Student: The target is crossover junction endodeoxyribonuclease RuvC from Acidaminococcaceae: MLALGIDPGTAICGYGVVEMKGSVMKPVFYGSILTDKDWRPEERLLKIHQDVSDIIGHFQPEFMSIEKLYFNRNVNTAIPVAQARGVVLLAAAEHNLPILEFTPMQIKKSVTGTGGAGKNQIIFMVRRLLGIREEINPDDTADALAAAICGLNQARVLQLQAKGGARIGEILEKQRNPLSKR

The starting minibinder is: MSFIEQLARAKSFREYQELFREALRASVRALRSASSSRERARALSDLRLFGAAANAIQLKWRERGFDEQ

Tutor: The effects we discuss come from structure prediction, so both structures and outcomes may differ from real binding.

Student: What does Q to T at position 58 do?

Tutor: Predicted affinity decreases sharply. In the binder's third helix, Q58 hydrogen-bonds to the backbone of target S32 and lies against L34. Threonine probably cannot reach as far, and the candidate has no reliable docking position.

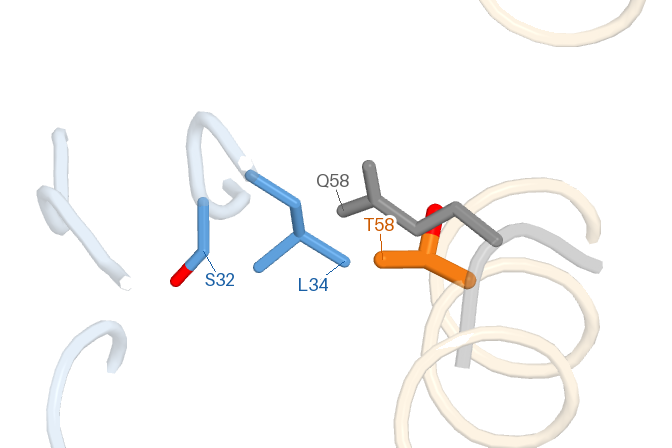
Q to T at position 58 near target S32 and L34, with the old side chain gray, the new orange and target residues blue. Here and below, any dashes link polar atoms that lie close in one sampled model; a bond that most other predictions lack is treated as absent in the text.

Student: What about F to H at 13 with F to Y at 66?

Tutor: This candidate is predicted to bind much worse. In the second helix, H13 still meets target W39. In the binder's terminal loop, however, Y66 loses phenylalanine's hold on target L34, T35 and D36. The added hydroxyl may fit poorly, though either substitution could be responsible.

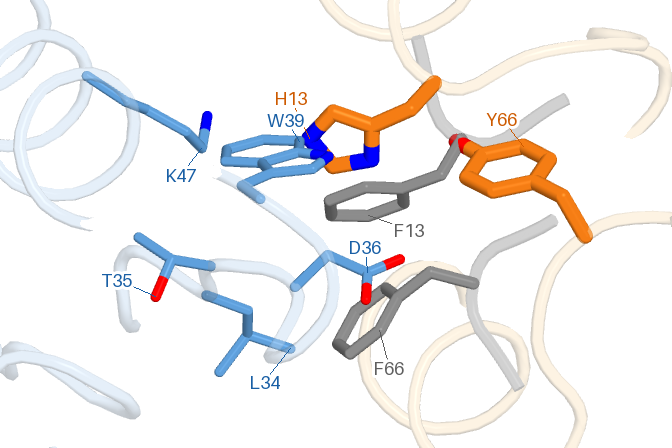
F to H at 13 and F to Y at 66, with target L34, T35, D36, W39 and K47.

Student: And F to I at 20 with L to F at 47?

Tutor: It scores far below the reference, our best design so far. Binder F20 and L47 converge on target F29 from separate helices, and L47 also touches the target's V28 and F59. Reshaping this hydrophobic cluster may spoil its fit, but the model cannot place the candidate confidently.

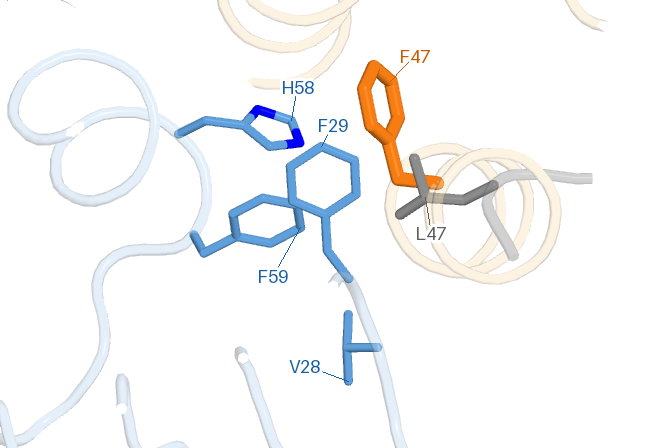
L to F at 47, with target V28, F29, H58 and F59.

Student: Suppose we change Q to M at 17 and L to I at 24?

Tutor: Predicted affinity is much lower. In the reference's second helix, Q17 rests against target K47, and L24 against target F29, H58 and F59. Methionine removes a polar amide and isoleucine branches nearer the backbone. Either could matter, and no dependable pose emerges.

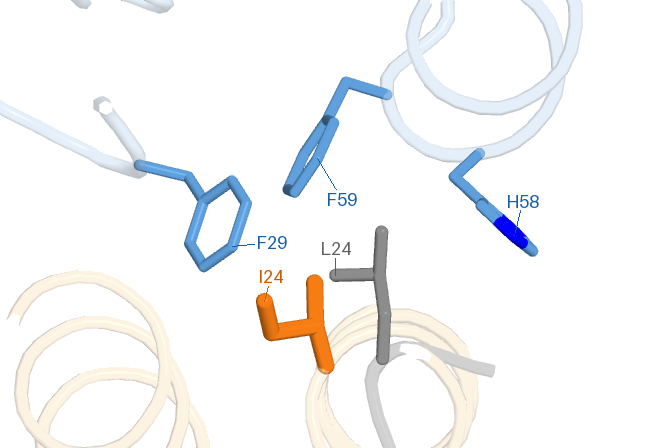
L to I at 24, overlaid on the reference pose beside target F29, H58 and F59.

Student: How about F to P at 50 and R to E at 62?

Tutor: That is a far poorer predicted binder, with uncertain placement. Binder F50 normally contacts target F29, while R62 lies along target I12 and L34. Proline may disrupt the third helix, and glutamate shortens the side chain and reverses its charge.

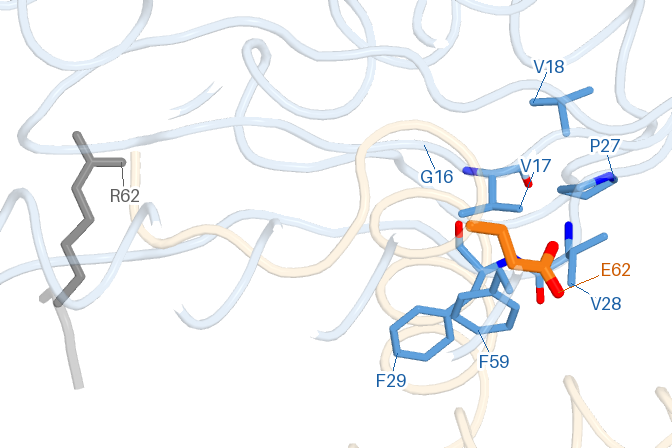
R to E at 62, overlaid on the reference pose, with target residues including P27, V28, F29 and F59.

Student: What follows from L to M at 59 and F to L at 66?

Tutor: Predicted affinity increases, and this becomes the reference. In the third helix, M59 keeps target P138 and trades N137 for L34. Binder L66 retains target L34 and D36 but releases T35. Elsewhere, binder R14 reaches target W39, and binder Q58 gains a hydrogen bond to target S32. Flexible nonpolar side chains may settle better around L34, though neither substitution is tested alone.

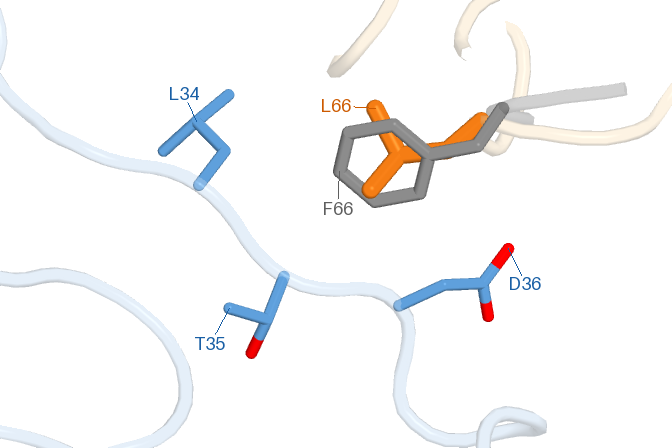
F to L at 66, with target L34, T35 and D36.

Student: And R to V at 32 with M to H at 59?

Tutor: This scores below the reference. Binder R32 hydrogen-bonds to the backbone of target G57 and H58, which valine's side chain cannot do. Binder H59 only grazes target N137, giving up methionine's packing, and binder N55 shifts its hydrogen bond from target N137 to Y30. Both substitutions plausibly contribute.

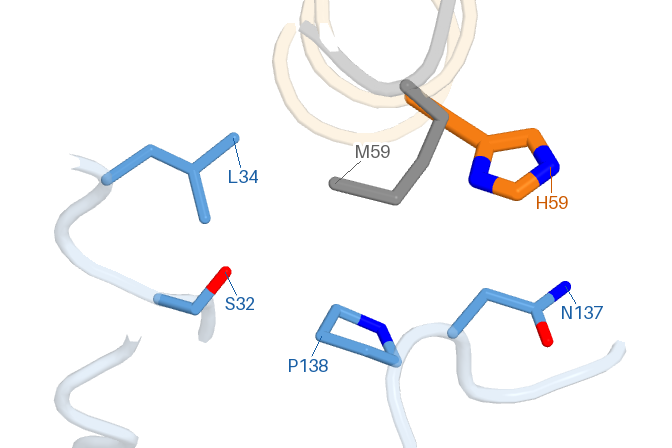
M to H at 59, with target S32, L34, N137 and P138.

Student: What about L to P at 24 and N to D at 55?

Tutor: Predicted affinity decreases steeply, leaving no trustworthy pose. Proline removes leucine's contact with the target's aromatic patch and may kink the second helix. Aspartate lacks the amide hydrogens that binder N55 probably offers to the backbone of target N137.

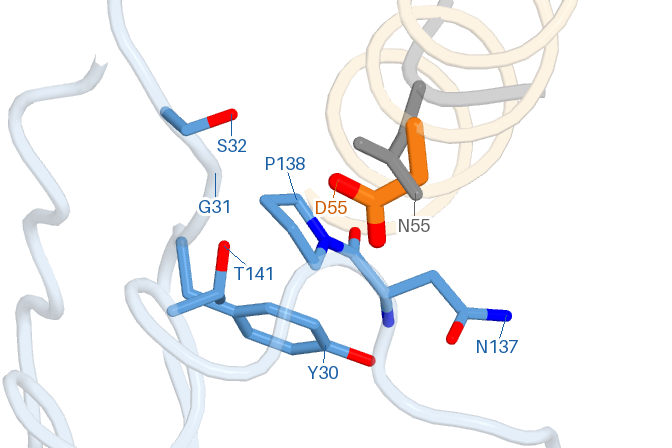
N to D at 55, overlaid on the reference pose near target Y30, S32, N137 and P138.

Student: How does V to A at 28 with Q to E at 58 fare?

Tutor: It is predicted to bind far worse. Binder A28 still touches target H58 and F59, but binder E58 keeps only its packing on target L34, losing the hydrogen bonds to S32. Binder R14 also lets go of target W39 and E43. Together with the threonine result, this suggests glutamine's reach and amide both matter, although alanine may share the blame.

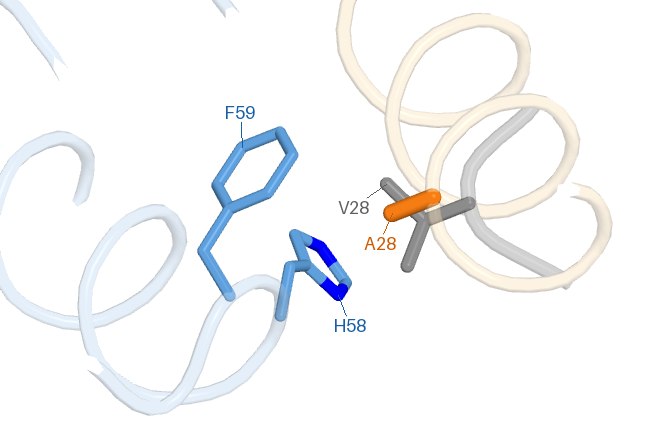
V to A at 28, with target H58 and F59.

Student: And A to V at 52?

Tutor: Predicted affinity is higher, so valine is carried forward. On the third helix, alanine hardly reaches target E134, whereas valine sits against it. The extra methyl groups probably fill a gap beside that target loop.

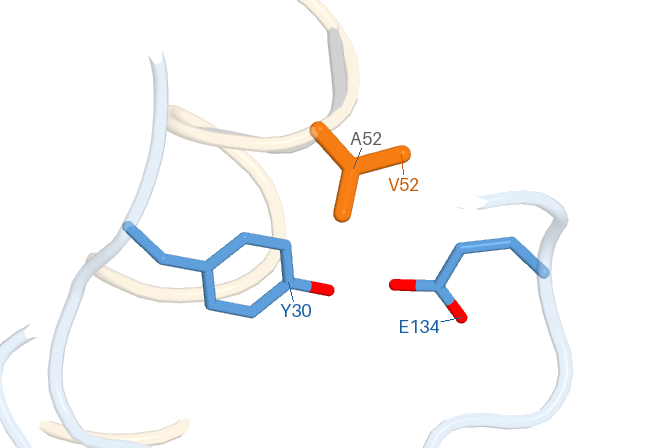
A to V at 52, with target Y30 and E134.

Student: What about L to I at 19 and L to V at 47?

Tutor: The candidate scores well below the reference, a large drop with no convincing docked arrangement. Binder L19 has no lasting target contact, while L47 rests on target F29 and F59. Valine may be too short there, though isoleucine could disturb the binder's own fold.

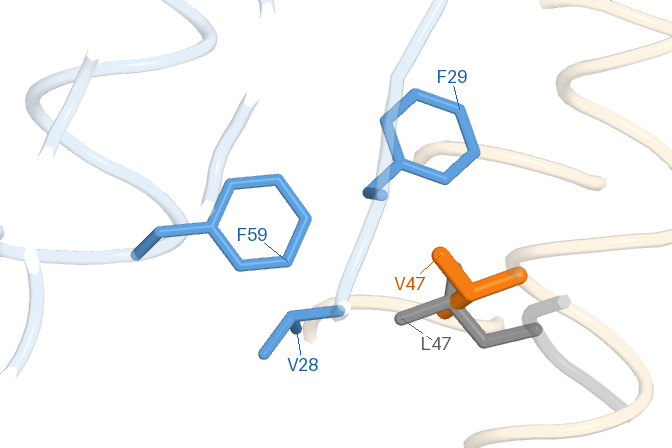
L to V at 47, overlaid on the reference pose with target V28, F29 and F59.

Student: What happens with L to D at 49 and D to K at 67?

Tutor: This is a better predicted binder and becomes the reference. In the terminal loop, D67 sits near the target's similarly charged D36 and D38, while K67 forms salt bridges with them. Position 49 makes no consistent target contact either way. Turning repulsion into attraction is the likely explanation, though the substitutions are not separated.

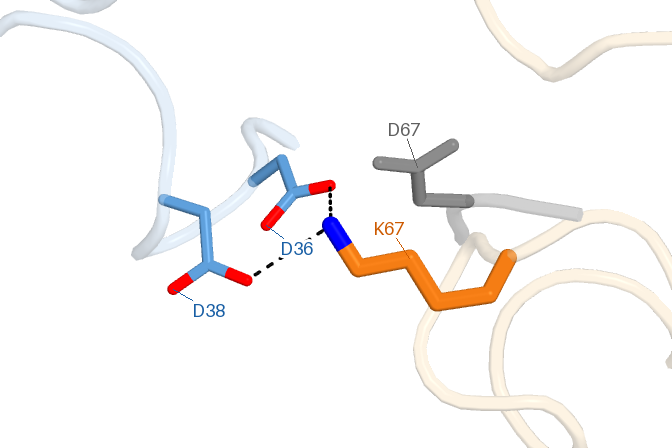
D to K at 67, with target D36 and D38.

Student: And F to W at 20 with L to F at 66?

Tutor: Predicted affinity decreases. Binder W20 still meets target F29, and F66 regains target T35. Binder R21 gains a salt bridge to target D51 but leaves Q50, while binder Q17 and R32 lose hydrogen bonds to the backbone of target L34 and G57, respectively. The larger rings may shift the fit.

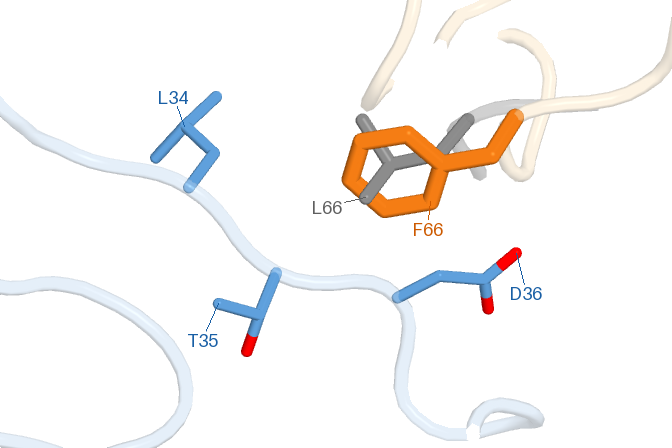
L to F at 66, with target L34, T35 and D36.

Student: What if F to W at 20 comes with L to V at 47?

Tutor: Predicted affinity is far lower. Both residues keep their aromatic partners, so their own contacts do not explain the drop. Farther away, binder Q58 loses a hydrogen bond to target S32, and binder K67 loses its salt bridge to target D36. A reshaped core may displace these outlying contacts.

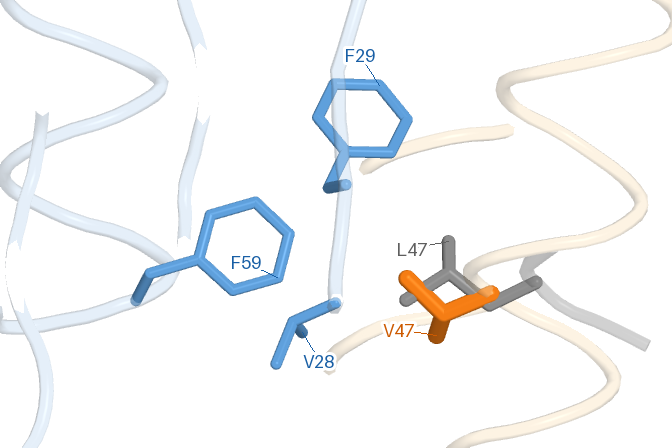
L to V at 47, with target V28, F29 and F59.

Student: How about R to E at 14 and R to Y at 48?

Tutor: Predicted affinity is essentially unchanged, so the reference stays. Binder E14 loses arginine's packing on target W39 and salt bridge with E43. Binder Y48 replaces a salt bridge to target E134 with hydrogen bonds to E134 and Y30, and lies against P27 and Y30. Gains and losses may cancel.

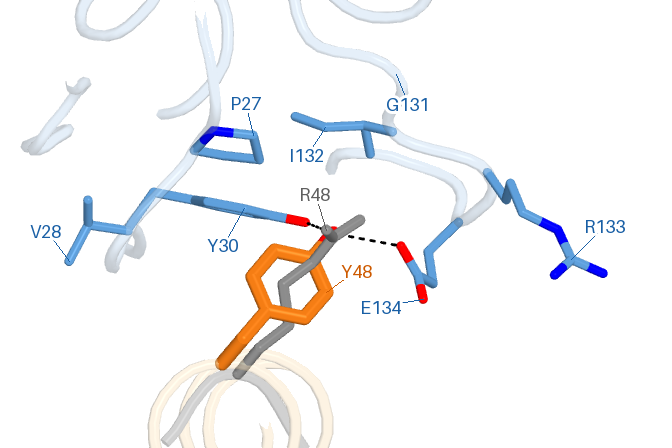
R to Y at 48, with target residues including P27, Y30 and E134.

Student: Which design is best overall?

Tutor: The one carrying D49, V52, M59, L66 and K67, which is predicted to bind far better than the start, with a confidently modelled interface: MSFIEQLARAKSFREYQELFREALRASVRALRSASSSRERARALSDLRDFGVAANAIQMKWRERGLKEQ

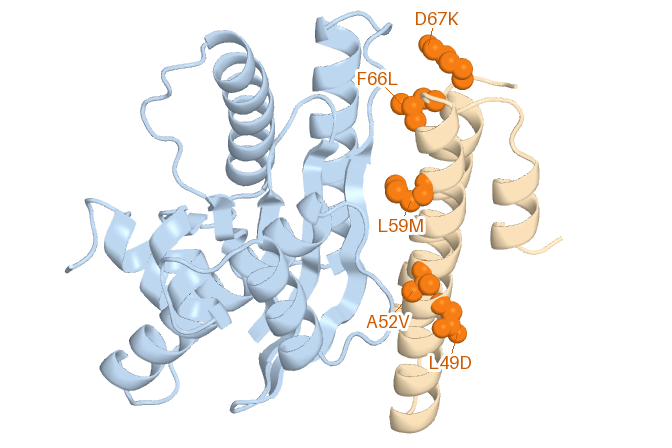
The final complex, with the target pale blue, the binder pale orange and side chains differing from the start as orange spheres.

Student: What does this target want from a binder?

Tutor: The predictions favor a hydrophobic center, with binder F20, L24, V28, L47 and F50 covering target F29, H58 and F59. Around it, they favor hydrogen-bonding side chains that reach the target's backbone: binder Q17, R32, N55 and especially Q58. Valine at 52 suits target E134, methionine at 59 and leucine at 66 suit the surface around target P138 and L34, and lysine at 67 complements target D36 and D38.

They disfavor shortening Q58 and, with less certainty because the substitutions come in pairs, resizing the central hydrophobic residues, putting proline in the helices, or placing acids at 55, 58 or 67.